# Reading a nanobody interface through its mutants

An arginine on one of the target's helices meets side chains from all three binding loops (CDRs) of a nanobody. The target is the ligand-binding domain of a bacterial AsnC/Lrp transcription regulator.

Target sequence: MAVKAYILITVDTALTKQIVATLRRNPRLKEVNEVLGPFDIIVEMEAPDLDGVTTALREEVRPIPGIRNTLTCVVMHS

Starting nanobody: QVQLQESGGGLVQPGGSLRLSCSASGSKYIITYWGWYRQALGKQRELVANIFLSGRTNYIDSVKGRFTISRDNAKNMVYLQMNSLKPEDTAVYFCNAVLVDEPNPGGQDEYWGQGTQVTVSS

Predicted structure:
Amino acid sequence: MAVKAYILITVDTALTKQIVATLRRNPRLKEVNEVLGPFDIIVEMEAPDLDGVTTALREEVRPIPGIRNTLTCVVMHS
Amino acid sequence: QVQLQESGGGLVQPGGSLRLSCSASGSKYIITYWGWYRQALGKQRELVANIFLSGRTNYIDSVKGRFTISRDNAKNMVYLQMNSLKPEDTAVYFCNAVLVDEPNPGGQDEYWGQGTQVTVSS
Repeated sequence: MAVKAYILITVDTALTKQIVATLRRNPRLKEVNEVLGPFDIIVEMEAPDLDGVTTALREEVRPIPGIRNTLTCVVMHS
Repeated sequence: QVQLQESGGGLVQPGGSLRLSCSASGSKYIITYWGWYRQALGKQRELVANIFLSGRTNYIDSVKGRFTISRDNAKNMVYLQMNSLKPEDTAVYFCNAVLVDEPNPGGQDEYWGQGTQVTVSS
């Protein structure tokens, strides 16, 4: 059963465009949207399990220069 | 201005090999993504292979097992080793890079090379 998560990201504002361009090239990330609000970017992703989510964060998201903080919201099914 | 320069294209027989290279000029940026794309005559440009900052690679099905993408971060270079070439691989190959500038972020986020011709013909 796949795990779906939303990643809420804050960035150095001047680098937002370049960070979005990087994220949008990654096929593990289903959607990448620049947003207005307390976060700068919202990413939707799916992985086979929770380890897949944390691996993608560690290897594909957080190393991008200019990312300040990430907050992961794992989707709950009821 | 960052400029990408491809090299290594040419004419080769079916079953042959070529190694494409692409270099990025300048410094004070980090390349977060390299991609090799190709465009055959009369067709749309298509992704062939890409490689991310982490080293993770992806390939289209038609080249898996035959092509290998790699990068050299110290030299700001990306490579495409193409083995077992087929006439269907004939195209202009373009390198593509996405980068993040250090403190001067007014530059472009995405860059393309001018392309290098690969022709596979007997």

All structures and binding outcomes here are computed, not measured. Numbering runs sequentially along each chain, without an antibody scheme. Each mutant is made from the current lead and compared with it.

## Y33E

Which direction does predicted binding move with Y33E? Sharply downward. The CDR1 tyrosine packs against that arginine, target R25, and with glutamate the complex cannot be modelled reliably. The ring's broad surface seems to matter more here than a complementary charge.

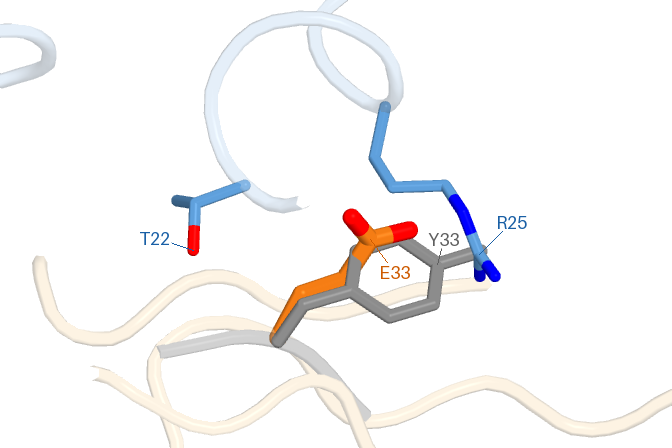
Y33E overlaid on the earlier pose near target T22 and R25, with the old side chain gray, the new one orange and target residues blue. These views use one predicted model apiece and draw its polar contacts as dashes; the text goes by what most predictions agree on, which may be fewer bonds.

## N96E

Suppose N96E is introduced: what happens to predicted binding? It improves. In CDR3, asparagine's hydrogen bond to target R25 becomes a salt bridge, suggesting that this position is well placed to pair with the positive charge. This mutant becomes the current lead.

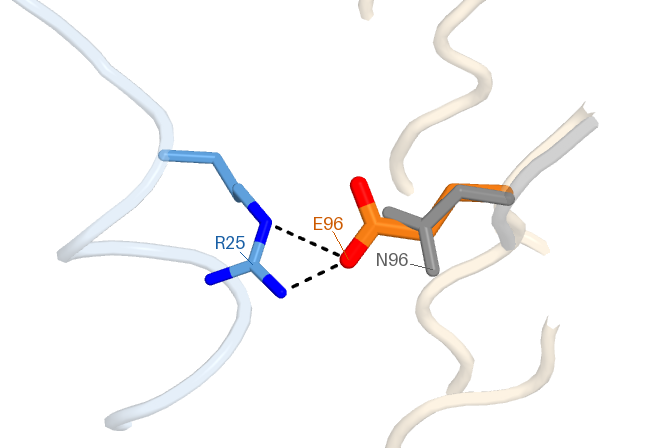
N96E beside target R25.

## R56E

Does R56E help or hurt in the prediction? It hurts. This CDR2 arginine hydrogen-bonds to target N26 and forms a salt bridge with target E60, but lies against the positive target R28. Glutamate pairs with R28 instead, loses the hydrogen bond and sits near E60, apparently trading one repulsion for another.

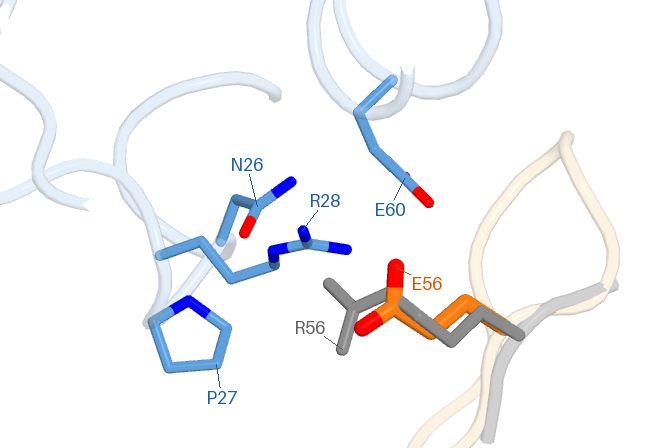
R56E among target N26, P27, R28 and E60.

## G107V

Does G107V make the modelled association less stable? Yes, it does. The CDR3 glycine's backbone hydrogen-bonds to target Q18, which valine only grazes. Binder P103 also replaces P105 against target A14 and L15, so the loop may need glycine's flexibility to keep its shape.

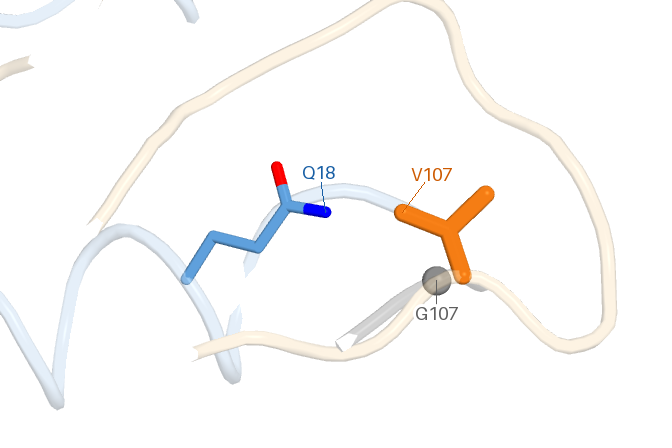
G107V near target Q18.

## T32W

Is the nanobody predicted to bind better with T32W? No, far worse. The small CDR1 threonine nestles against target T22 and hydrogen-bonds to it. Tryptophan leaves no dependable binding arrangement, probably because its rings cannot fit so close to the helix.

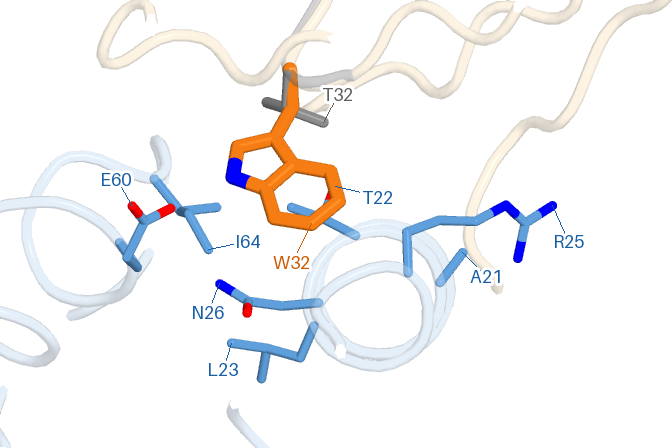
T32W overlaid on the earlier pose, surrounded by target residues including T22, R25 and N26.

## D101K

If we make D101K, do we lose predicted affinity? Yes, it falls. This CDR3 position keeps its backbone hydrogen bond to target Q18, but binder V100, E102 and P105 lose contact with target Q18, P65 and A14, respectively. The long lysine may unsettle the surrounding loop.

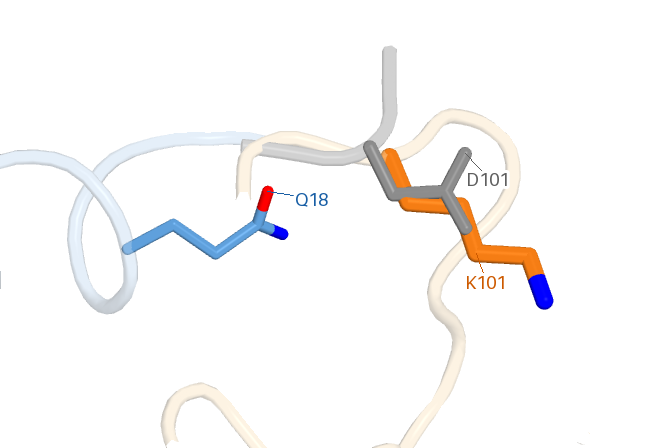
D101K beside target Q18.

## V100A

Which way does V100A move computed binding? Steeply downward. The CDR3 valine touches target L15, Q18 and P65, whereas alanine reaches only P65. Binder D101 also loses its hydrogen bond to Q18. Valine's branches probably anchor the loop on this largely nonpolar patch.

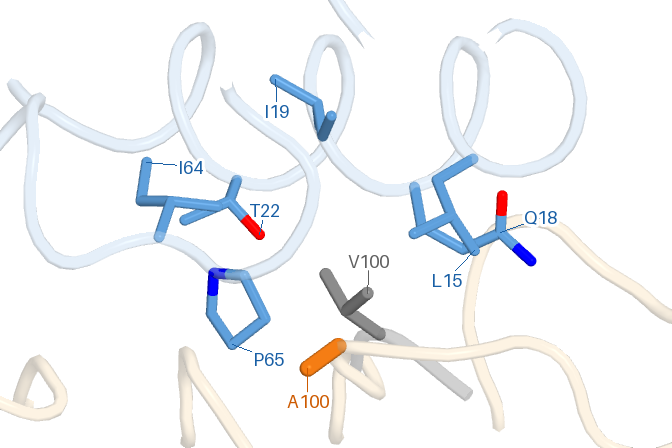
V100A with nearby target residues, including L15, Q18 and P65.

## D101E

Suppose the nanobody carries D101E: how would its modelled binding respond? It would weaken. The charge and the backbone bond to target Q18 remain, yet binder E102 leaves target P65, and binder P105 leaves target A14 and L15. With lysine also disfavored, length looks like the shared problem.

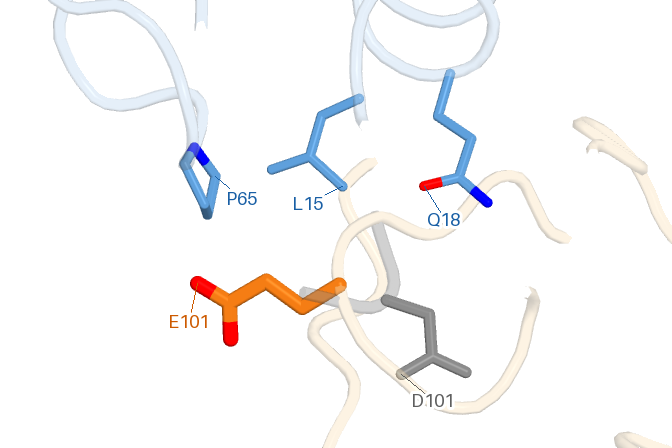
D101E near target L15, Q18 and P65.

## V98Y

Does V98Y help or hurt predicted binding? It hurts badly. This CDR3 valine rests on A21, T22 and R25 of the target helix. With tyrosine, no convincing complex emerges, which suggests too little room for an aromatic ring.

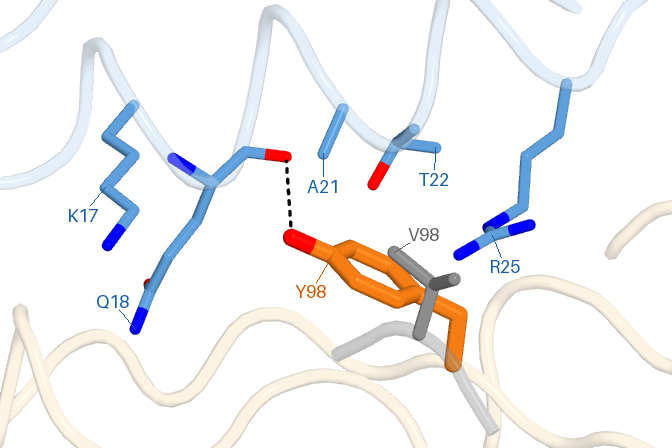
V98Y facing target K17, Q18, A21, T22 and R25.

## L99H

Does L99H destabilize the predicted complex? Yes, greatly. Both leucine and histidine merely brush target Q18, so direct contacts do not explain the drop. Binder D101 loses its bond to Q18 and other CDR3 contacts shift, hinting that leucine supports the loop's shape.

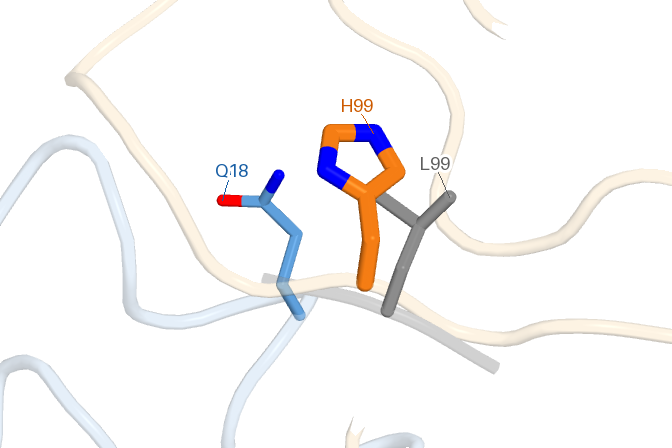
L99H near target Q18.

## R56Y

Does R56Y give better modelled binding? Yes, it goes up. Tyrosine gives up arginine's hydrogen bond and salt bridge but lies across target N26, P27, R28 and E60, while binder N58 gains contact with P27. A neutral ring plausibly suits this mixed-charge patch because it covers the surface and repels neither charge. This mutant becomes the current lead.

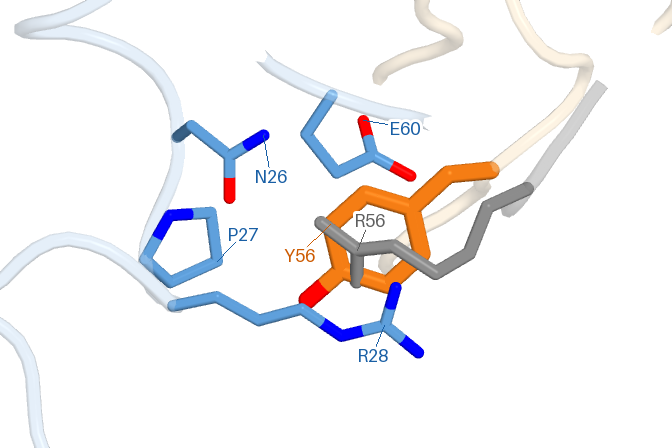
R56Y among target N26, P27, R28 and E60.

## V98A

If we make V98A, is predicted affinity lost? Yes, it falls sharply. In the current lead, valine touches target A21 and R25, and alanine keeps only R25. New CDR3 backbone bonds to target Q18 do not compensate. Taken with tyrosine, this points to a space that fits valine closely.

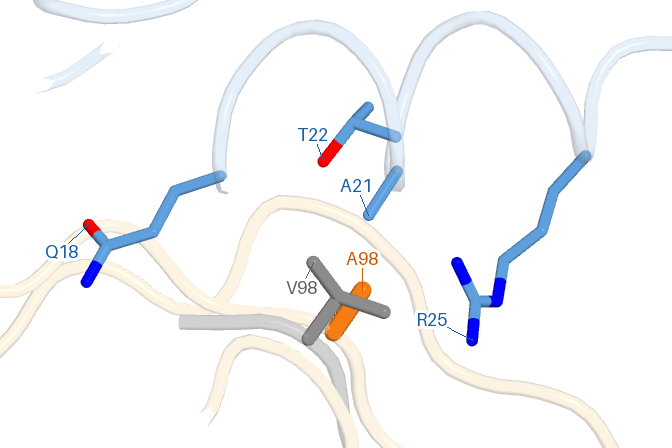
V98A facing target Q18, A21, T22 and R25.

## E110W

Where does predicted binding go with E110W? Downward. The CDR3 glutamate forms a salt bridge with target R25. Tryptophan lies against R25 and A21 instead, and binder D101 loses its bond to target Q18. The added surface apparently cannot make up for the charge pair.

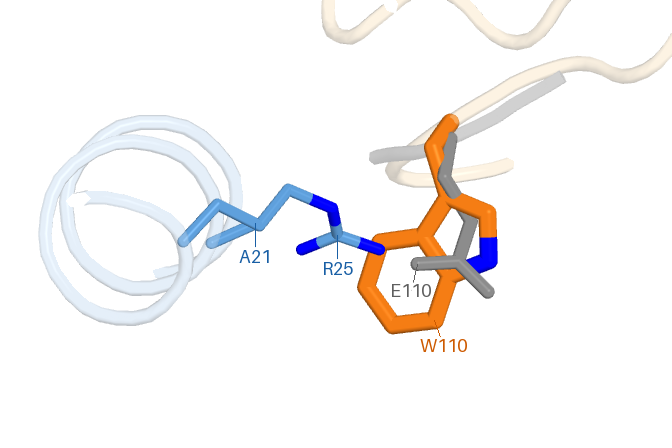
E110W beside target A21 and R25.

## L99D

Suppose L99D is introduced: what is expected of binding? It weakens greatly. Like leucine, aspartate scarcely reaches target Q18. Binder D101 again loses its bond to Q18, and in CDR2, F52 parts from target P27. Both polar replacements fare poorly, consistent with an indirect, structural role for the hydrophobic leucine.

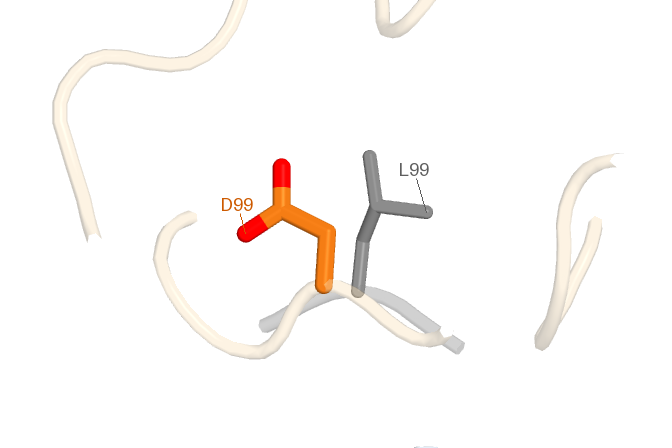
L99D, with no target residue close enough to be drawn.

## D101N

Does D101N help or hurt computed binding? Neither. The backbone bond to target Q18 persists, although binder P105 slips off target A14 and L15. Asparagine is close to aspartate in size but neutral, so shape seems to count for more than charge here. The current lead keeps aspartate.

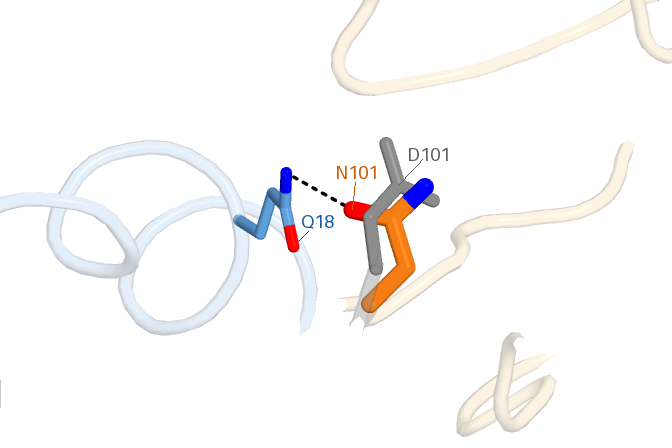
D101N beside target Q18.

## G106K

Does G106K make the predicted association less stable? No, stability is about the same. This CDR3 glycine hardly meets target Q18, and lysine makes no consistent contact with the target, so it may point into solvent. The change is not carried forward.

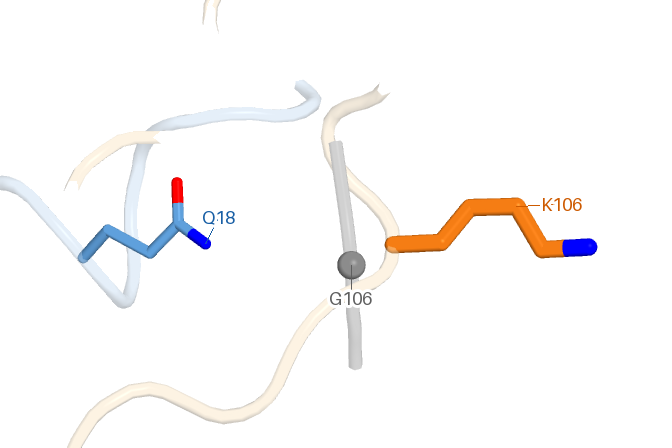
G106K near target Q18.

## D109Y

Is binding predicted to be better with D109Y? Yes, it rises. The CDR3 aspartate touches target K17 and Q18, and tyrosine extends that contact to A21. Binder P105 gains a backbone hydrogen bond to Q18, though binder E102 nears the like-charged target D12. The ring probably covers this helix face more fully. This mutant becomes the current lead.

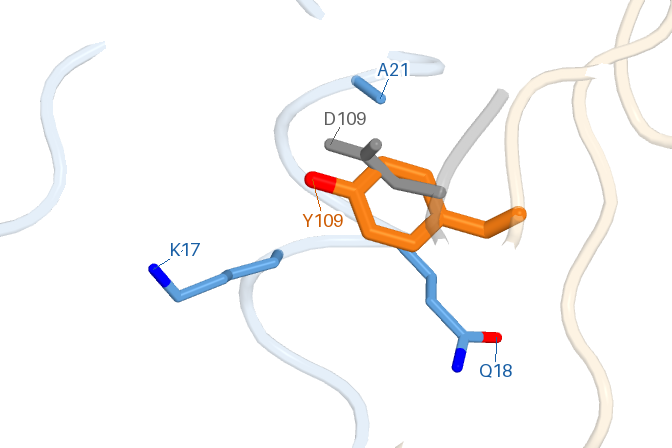
D109Y facing target K17, Q18 and A21.

## V100I

If we make V100I, do we lose modelled affinity? No, it stays about level. Isoleucine retains valine's contacts with target L15, Q18 and P65 and adds I19, without a clear benefit. Either branched side chain seems to fill the patch adequately, and valine stays.

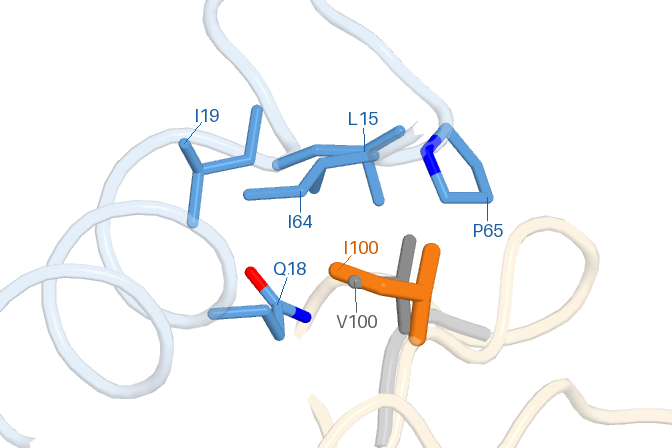
V100I among target L15, Q18, I19, I64 and P65.

## R56Y/N96E/D109Y

The best design overall carries R56Y/N96E/D109Y. It is predicted to bind far better than the starting nanobody, and its interface is modelled with confidence.

Final nanobody: QVQLQESGGGLVQPGGSLRLSCSASGSKYIITYWGWYRQALGKQRELVANIFLSGYTNYIDSVKGRFTISRDNAKNMVYLQMNSLKPEDTAVYFCEAVLVDEPNPGGQYEYWGQGTQVTVSS

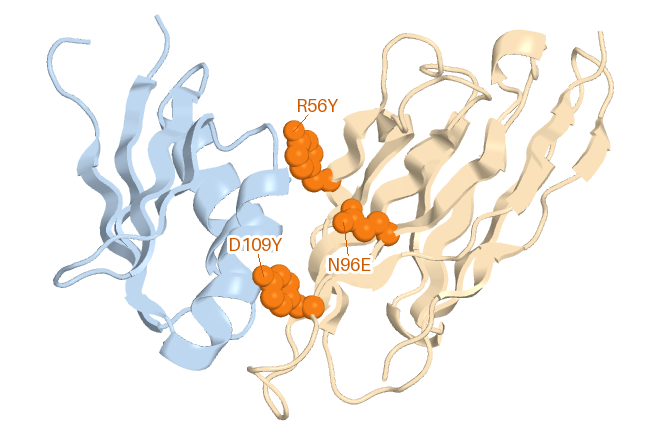
The final complex, with the target pale blue, the nanobody pale orange and the side chains changed by R56Y/N96E/D109Y as orange spheres.

## What this target wants

The predictions favor surrounding target R25 with two kinds of chemistry: glutamates at binder positions 96 and 110 for salt bridges, and the rings of binder Y33 and F52 for packing. Those roles do not appear interchangeable, since both Y33E and E110W lower predicted binding.

Close to the target helix, they favor compact side chains in the binder: threonine at 32 against target T22, valine at 98 against A21 and R25, and valine or isoleucine at 100 against L15, Q18 and P65. Tyrosine is favored at 56, across the target's N26–R28 loop and E60, and at 109, along K17, Q18 and A21.

They also favor keeping the residues that appear to shape CDR3 around target Q18: leucine at 99, aspartate or asparagine at 101, and glycine at 107. The changes to avoid are large rings at 32 or 98, alanine at 98 or 100, polar residues at 99, longer side chains at 101, and a charge at 56, between the target's oppositely charged R28 and E60.